# Designing a helical minibinder against a bacterial exonuclease

How can a small protein grip a surface that is partly greasy and partly charged? This site on a bacterial exonuclease, possibly one domain of a larger protein, sets aromatic and methionine side chains beside acidic groups and exposed loop backbone. A binder must bury the nonpolar parts while leaving the polar ones with partners.

Target sequence: MKFAVIDTETTWSDKVMSIGVVIADGETKKEKQSRYYIIDPEVRSGGMYSGAIHDAPADKTCVMSRKDAMEDIKSLLGEESVTEIFAYNANFDRNHLPELREYTWVDIMRIAAYRQYNRYIPASAEFCGTGRLKSGYGVESIMNMLTGGYRETHNAYFDALDELRIVELLGLDIQVYENGIIN

Starting binder, 66 residues: MIDLTLSRRERRRAADRLARIAYRRHRKKYGDEETYRQFLRLLLAALARDAGQRRSFMRAAIEAGR

Predicted starting complex, target first:
Amino acid sequence: MKFAVIDTETTWSDKVMSIGVVIADGETKKEKQSRYYIIDPEVRSGGMYSGAIHDAPADKTCVMSRKDAMEDIKSLLGEESVTEIFAYNANFDRNHLPELREYTWVDIMRIAAYRQYNRYIPASAEFCGTGRLKSGYGVESIMNMLTGGYRETHNAYFDALDELRIVELLGLDIQVYENGIIN
Amino acid sequence: MIDLTLSRRERRRAADRLARIAYRRHRKKYGDEETYRQFLRLLLAALARDAGQRRSFMRAAIEAGR
């Protein structure tokens, strides 16, 4: 069984300007395929991290319209028999990608930032009533917790790979992520 | 593309509003990694390097106020 990890970057006007898509094996959590979409013309407007938008490998990068990108992503997900899309704070990405709303969306943060599932959270940590870390619940903080040193690039391709890396490093059976389904 | 009918004060207010909206999005996306002050420093640094980004940011700020 395979799943996807998707990450997005948005313009100053909250339009998607880039999308990273990673297809991974459900047992090993290893990358099987990946693509990166720069969305034209939205990318011309720019956003906070526009300086990083061209940092992904050229052979993974496609520049196309939103419509063409969504068709290509759906084709890729169909070819790989993917029914579940993982994202860190998945409501953000799902709400920006209405074309993909029918997929099952799984929030990695619902697992990674919660004491119920992440055994690497130090004993000194403080939690909300739900069990979520009160602070340090973002990708960069969680990756630093798991690796001891990490800095987020804010490129959707590399960020999608890093979100997959969180899933791998947590060492949980993929079925645990049913607890992260948001739809 | 710049709306010359807006005063300096109106443009400043629009920019401040968009910066706060952008911070809320950033916090949703990336969590609590930066405070608003730290975010604002990153934003201003990005805008200082690129006049095109300054124009795009201001255009977005004006559009958001319509």
């Amino acid at each position: 069984m395979k799943f996807a990890v998707i990450d997005t970057e948005t313009t100053w006007s909250d339009k998607v300007m880039s999308i990273g898509v990673v297809i991974a094996d459900g047992e090993t959590k290893k990358e099987k395929q990946s693509r990166y979409y720069i969305i034209d013309p939205e990318v011309r407007s720019g956003g906070m991290y526009s300086g990083a938008i061209h940092d992904a490998p050229a052979d993974k990068t496609c520049v196309m319209s939103r419509k063409d990108a969504m068709e290509d992503i759906k084709s890729l997900l169909g070819e790989e028999s993917v029914t579940e899309i993982f994202a860190y704070n998945a409501n953000f990405d799902r709400n920006h990608l209405p074309e993909l709303r029918e997929y099952t969306w799984v929030d990695i943060m619902r697992i990674a930032a919660y004491r119920q599932y992440n055994r690497y959270i130090p004993a000194s940590a403080e939690f909300c009533g739900t069990g979520r870390l009160k602070s340090g619940y973002g990708v960069e903080s969680i990756m630093n917790m798991l690796t001891g040193g990490y800095r987020e690039t804010h490129n959707a391709y590399f960020d999608a790979l890093d979100e997959l890396r969180i899933v791998e490093l947590l060492g949980l059976d993929i079925q645990v992520y049913e607890n992260g389904i948001i739809n | 593309m710049i709306d010359l009918t807006l005063s300096r004060r109106e443009r400043r207010r629009a920019a401040d509003r968009l910066a706060r909206i952008a911070y809320r999005r950033h916090r949703k996306k990336y969590g609590d990694e930066e405070t608003y002050r730290q975010f604002l420093r990153l934003l201003l640094a990005a805008l200082a390097r690129d006049a095109g980004q300054r124009r795009s940011f201001m255009r977005a700020a004006i559009e958001a106020g319509r």

All structures and binding effects described here are computed, not measured. Each candidate mutates the binder and is compared with the working design, the best one so far.

## Methionine in place of Arg25, lysine in place of Ala60

Binder Arg25 forms a salt bridge with target Asp14 and hydrogen-bonds to the target's Trp12 backbone, while Ala60 rests against target Trp12 and Ser13. The candidate ranks far worse, with no reliable binding geometry. Losing the salt bridge or crowding the site with lysine could be responsible.

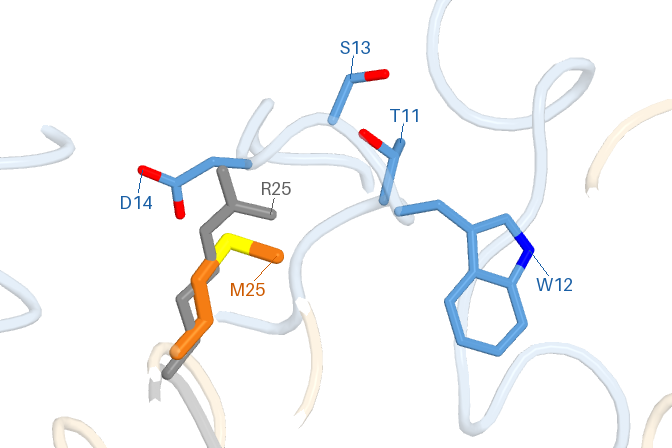
Methionine in place of Arg25 near target Trp12 and Asp14, with the old side chain gray, the new one orange and target residues blue. The close-ups each come from a single predicted structure, whose polar contacts are dashed; the discussion ignores those that don't recur across predictions.

## Isoleucine in place of Arg27, tyrosine in place of Glu33

Arg27 only grazes target Tyr137, whereas Glu33 hydrogen-bonds to target Ser141 despite lying near the target's acidic Glu140. The pair is predicted to impair binding. Ile27 finds no lasting partner, and Tyr33 lies against target Ser135 and Gly136 instead, suggesting that the glutamate's hydrogen bonds are missed.

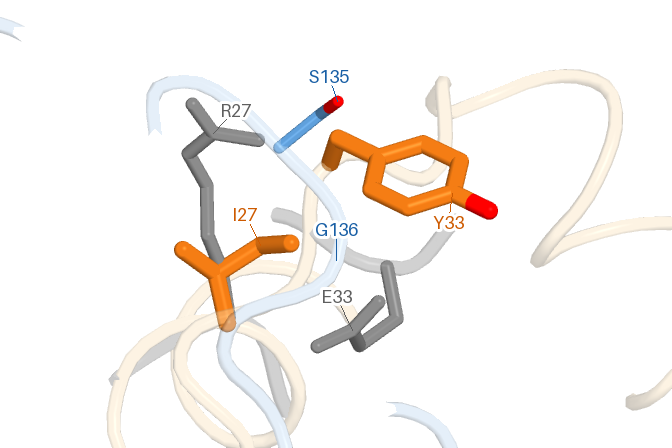
Tyrosine in place of Glu33 and isoleucine in place of Arg27, with target Ser135 and Gly136 and the old binder overlaid on the new pose.

## Isoleucine in place of both Leu18 and Arg27

Leu18 makes only slight contact with target Trp12, as Arg27 does with target Tyr137. These mutations are computed to be strongly unfavorable, and the binder cannot be placed with confidence. Such marginal contacts do not explain the result, though β-branched isoleucines may weaken the first helix.

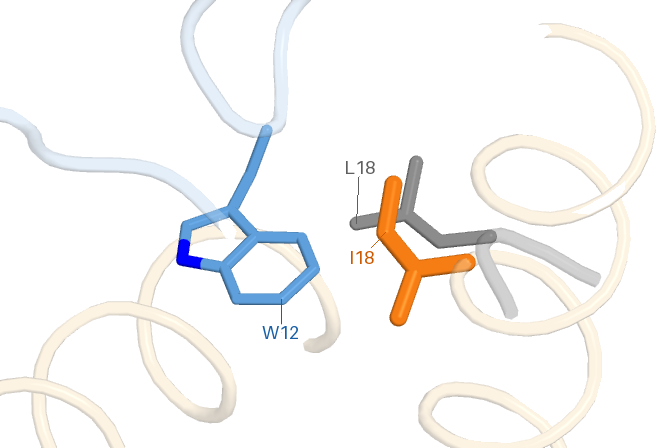
Isoleucine in place of Leu18, with target Trp12.

## Glutamate in place of Leu42

Leu42, in the second helix, lies against target Met48. Predicted binding is essentially unchanged, so the working design stays. Glu42 merely brushes target Met48 and Tyr49, while binder Glu33 exchanges its hydrogen bonds to target Ser141 for nearby backbone partners. The leucine contact seems dispensable.

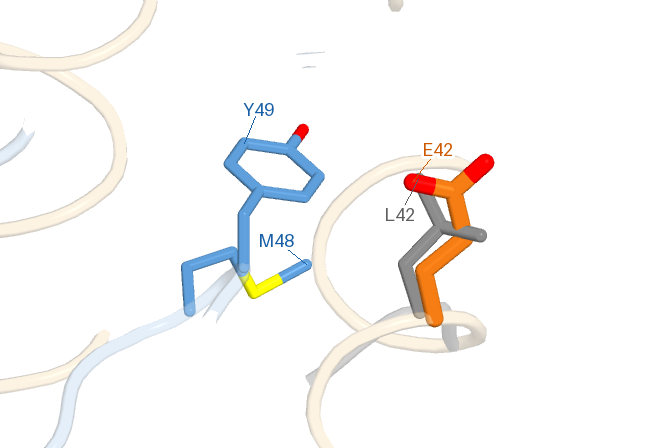
Glutamate in place of Leu42, with target Met48 and Tyr49.

## Histidine in place of Glu33, glutamate in place of Gln53

Glu33 hydrogen-bonds to target Ser141, and Gln53 to target Trp12. This combination is expected to reduce affinity. Glu53 keeps its bond and adds one to target Ser50, but His33 just leans on target Ser135. As with tyrosine, losing Glu33's hydrogen bonds may outweigh any relief of charge repulsion.

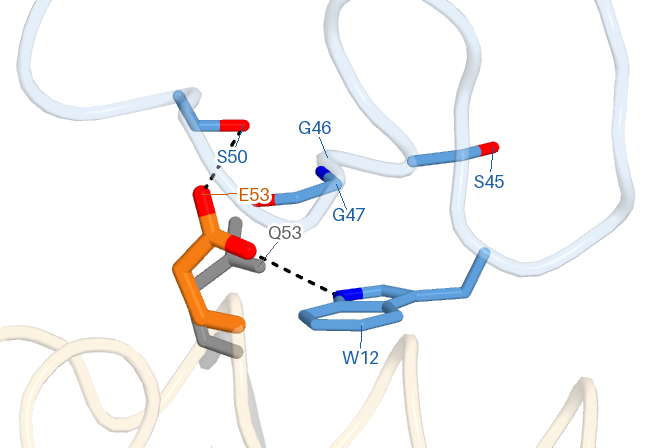
Glutamate in place of Gln53, with target Trp12 and Ser50.

## Phenylalanine in place of Leu18, valine in place of Ala46

Leu18 scarcely reaches target Trp12, and Ala46 scarcely reaches target Met48. The mutations are predicted to stabilize the complex, and both enter the working design. Phe18 now packs against Trp12, while Val46 remains marginal. Covering the indole ring is a plausible reason, although neither mutation is tested alone.

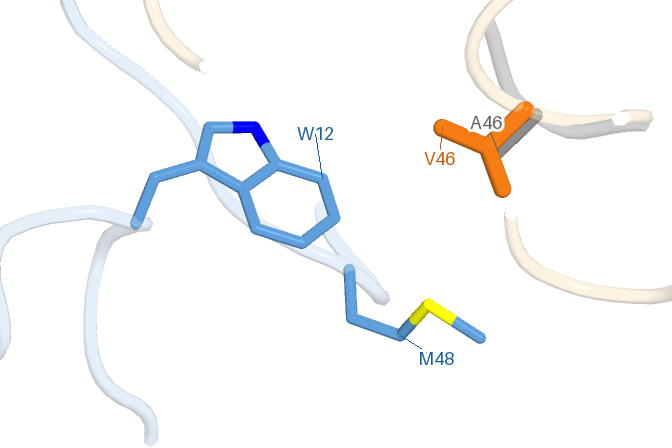
Valine in place of Ala46, with target Trp12 and Met48.

## Methionine in place of Lys28, alanine in place of Tyr30

Lys28 hydrogen-bonds through its backbone to target Asn89. Tyr30 bonds to target Glu9 and nestles against target Tyr49, Glu152 and His154. A large loss of affinity is predicted. The binder shifts, Met28 has no steady partner, and Ala30 just grazes target Gly136. Removing the tyrosine probably takes away an anchor.

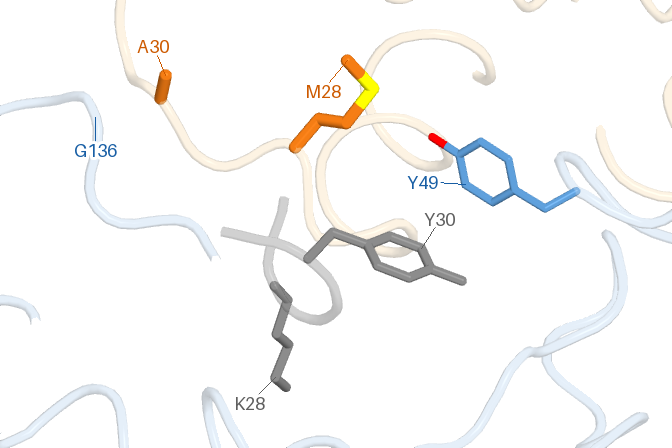
Alanine in place of Tyr30 and methionine in place of Lys28, with target Tyr49 and Gly136 and the old binder overlaid on the new pose.

## Tryptophan in place of both Phe18 and Leu42

Phe18 covers target Trp12, and Leu42 meets target Met48. This candidate ranks much worse. Trp18 trades ring packing for a hydrogen bond to the Trp12 backbone, while Trp42 contacts target Met48 and Tyr49. Lost packing or excess bulk may be the cause.

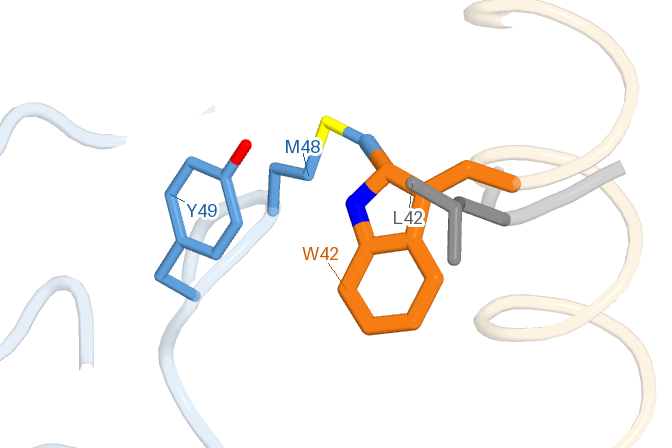
Tryptophan in place of Leu42, with target Met48 and Tyr49.

## Histidine in place of Tyr30

Tyr30 combines ring packing with a hydrogen bond to target Glu9. The mutation is computed to be unfavorable. His30 hardly reaches target Tyr49, Glu152 and His154, the Glu9 bond disappears, and binder Lys29 loses its salt bridge to target Asp93. Histidine appears too short for this pocket.

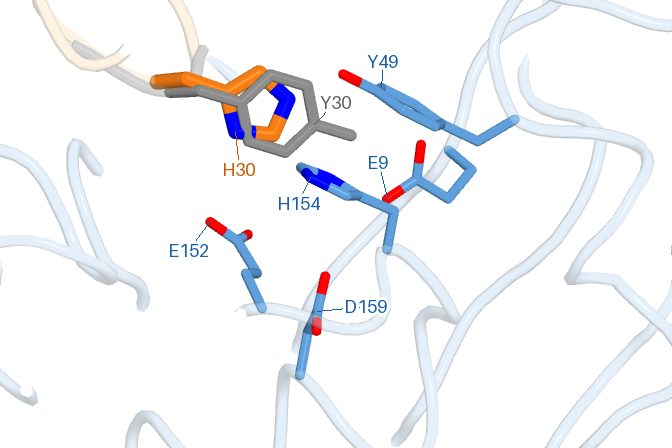
Histidine in place of Tyr30, with target Glu9, Tyr49, Glu152 and His154.

## Asparagine in place of Asp32

Asp32, in a binder loop, sits against target Ser135 and Tyr137 and hydrogen-bonds to the target's Gly136 backbone. Asparagine is predicted to destabilize the complex. It keeps the packing but bonds to the backbone of target Lys134 instead, and binder Glu33 loses packing against target Glu140 and Ser141. The carboxylate may help position this loop.

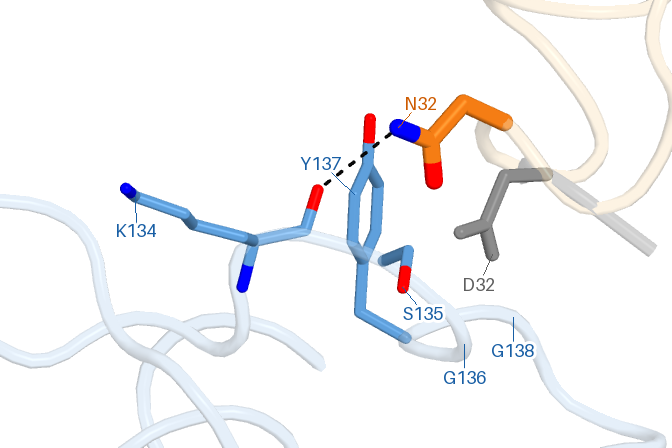
Asparagine in place of Asp32, with target residues Lys134 through Gly138.

## Phenylalanine in place of Leu42, methionine in place of Phe57

Leu42 touches target Met48, and Phe57 packs from the third helix against target Trp12. The pair is expected to reduce affinity sharply, and no dependable pose emerges. Since position 42 tolerates glutamate, the lost Phe57 ring is a suspect, but bulk at 42 cannot be excluded.

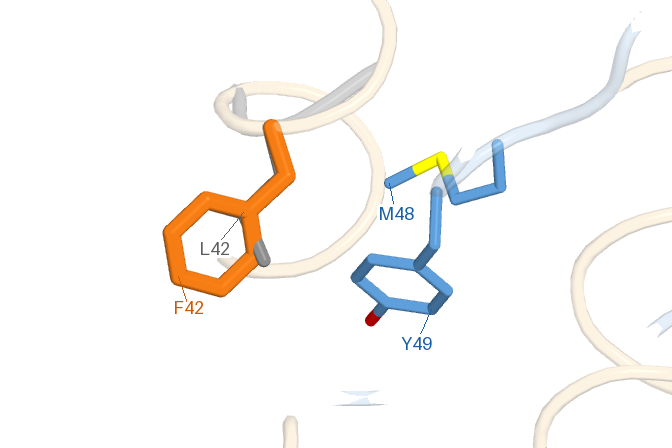
Phenylalanine in place of Leu42, with target Met48 and Tyr49.

## Phenylalanine in place of Lys29, asparagine in place of Val46

Lys29 forms salt bridges with target Asp7 and Asp93, bonds to the target's Thr8 backbone and lies along target Phe92. Val46 skims target Trp12 and Met48. Binding is predicted to be severely impaired. The binder shifts, with Phe29 still against Phe92 and Asn46 bonded to the Met48 backbone. Neither replaces the salt bridges, whose loss is the likely cost.

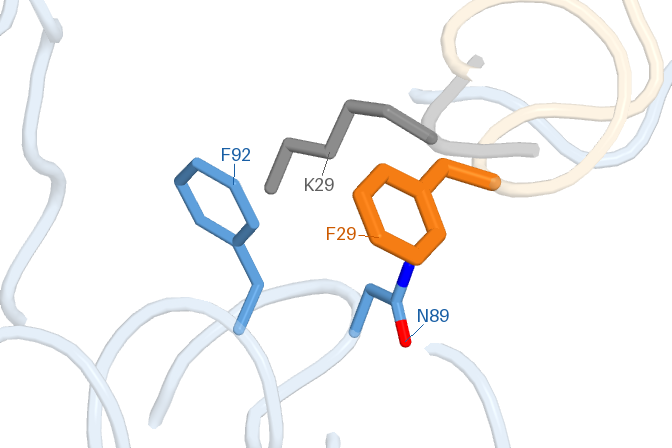
Phenylalanine in place of Lys29, with target Asn89 and Phe92 and the old binder overlaid on the new pose.

## Phenylalanine in place of Leu43, glycine in place of Ala60

Leu43 contacts both Trp12 and Met48 of the target, and Ala60 touches Trp12. The candidate ranks far worse and yields no trustworthy placement. Phenylalanine may overfill the space, or glycine may loosen the third helix.

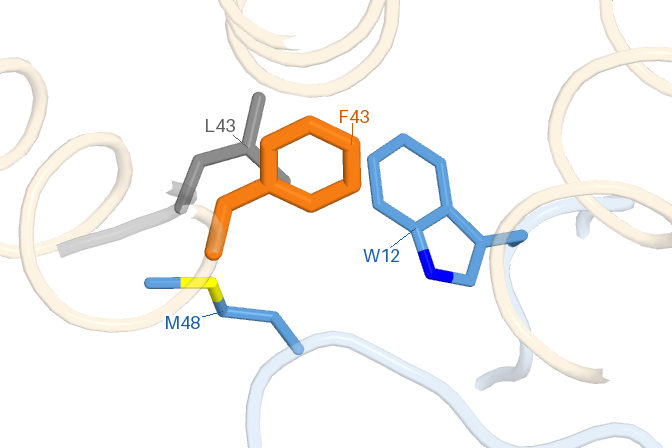
Phenylalanine in place of Leu43, with target Trp12 and Met48.

## Leucine in place of Ala22

Ala22, in the first helix, has no consistent target contact. Leucine is expected to enhance affinity and joins the working design. It reaches target Trp12, binder Val46 and Leu47 now pack there too, and binder Arg25 gains a bond to the target's Thr11 backbone. The longer side chain probably fills a gap beside the indole.

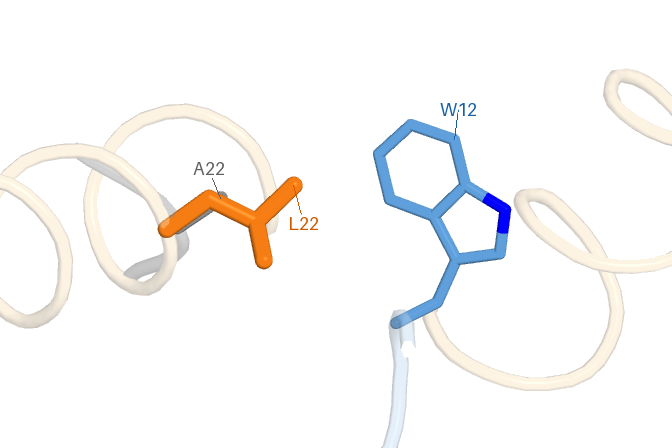
Leucine in place of Ala22, with target Trp12.

## Isoleucine in place of both Phe39 and Phe57

Phe39 lies against target Met48, and Phe57 against target Trp12. The mutations are predicted to destabilize the complex greatly. Both isoleucines keep these partners, but binder His26 loses its hydrogen bond and packing with target Tyr49. Smaller, branched side chains may support the interface less well than flat rings.

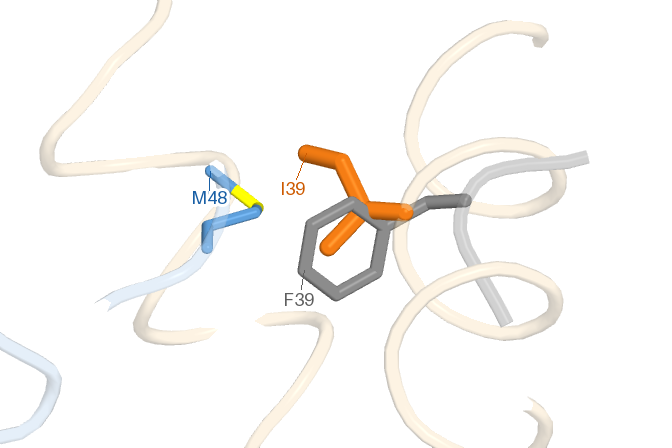
Isoleucine in place of Phe39, with target Met48.

## Histidine in place of Tyr30, methionine in place of Val46

Tyr30 occupies its pocket by target Glu9, and Val46 now contacts target Trp12. The change is computed to be highly unfavorable. His30 bonds to target Glu152 instead, Met46 turns to target Met48, and binder Lys29 again loses target Asp93. Histidine alone already ranks worse, and methionine may add to the penalty.

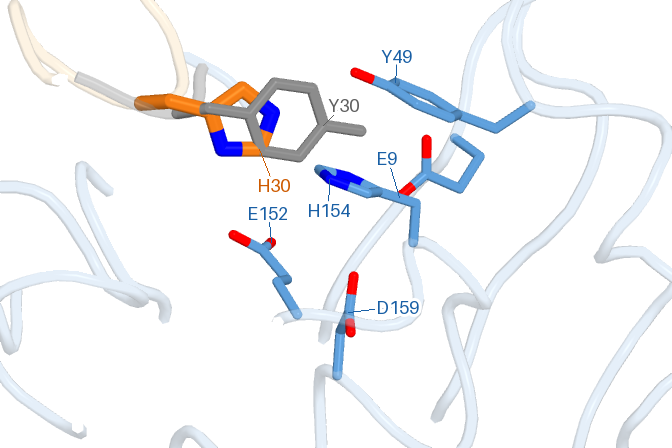
Histidine in place of Tyr30, with target Glu9, Tyr49, Glu152 and His154.

## Alanine in place of Lys28, leucine in place of Gln53

Lys28 meets target Asn89 through its backbone, while Gln53 hydrogen-bonds to target Trp12 and packs against it and target Gly46. The pair is predicted to improve binding, and both mutations are kept. Ala28 preserves the backbone bond. Leu53 extends the packing to target Ser50, binder Ser56 takes over hydrogen bonding to Trp12, and binder Tyr30 gains a bond to target His154, although Val46 loses its packing. Better nonpolar cover may explain the gain, but the two effects are not separated.

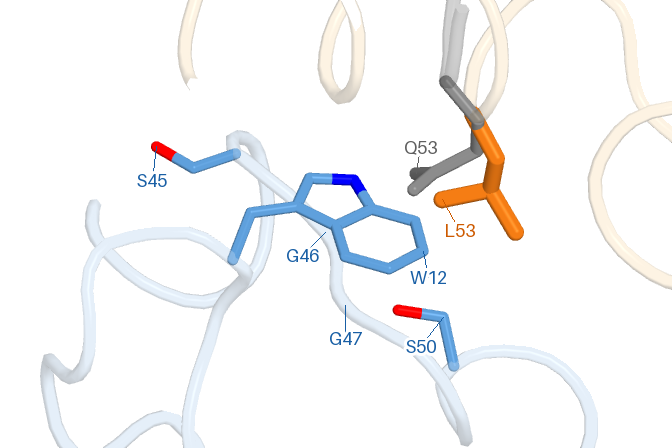
Leucine in place of Gln53, with target Trp12, Gly46 and Ser50.

## The final design

This last candidate is the best overall, carrying Phe18, Leu22, Ala28, Val46 and Leu53. It ranks far better than the start, with a confidently predicted interface.

Final sequence: MIDLTLSRRERRRAADRFARILYRRHRAKYGDEETYRQFLRLLLAVLARDAGLRRSFMRAAIEAGR

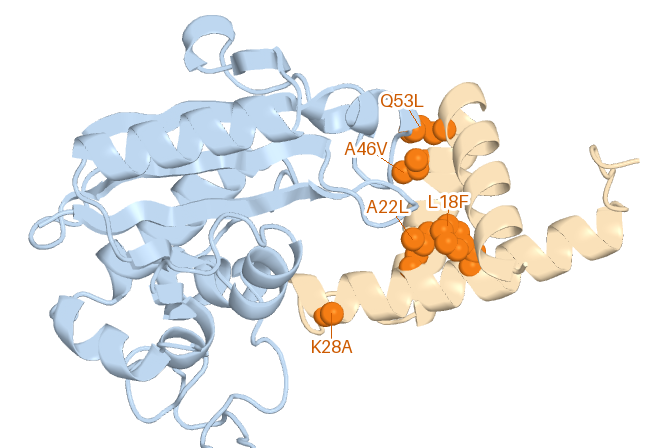
The final complex, with the target pale blue, the binder pale orange and the mutated side chains as orange spheres.

## What this target wants from a binder

The predictions favor a fitted nonpolar enclosure around target Trp12, built from binder Phe18, Leu22, Leu43, Leu47, Leu53, Phe57 and Ala60, with Phe39 and Leu43 covering target Met48.

On the polar side, they favor Tyr30 reaching target Glu9 and His154, and Asp32 against the target loop around Gly136. With less direct evidence, they support positive charges at binder positions 25 and 29, facing target Asp14 and Asp7, and Glu33 bonding to target Ser141. Position 28 binds through its backbone, so alanine suffices.

The models argue against shortening Tyr30 or neutralizing Asp32. Large rings at binder positions 42 and 43, and replacements for Phe39 or Phe57, also appear risky, although these are tested only in paired mutations.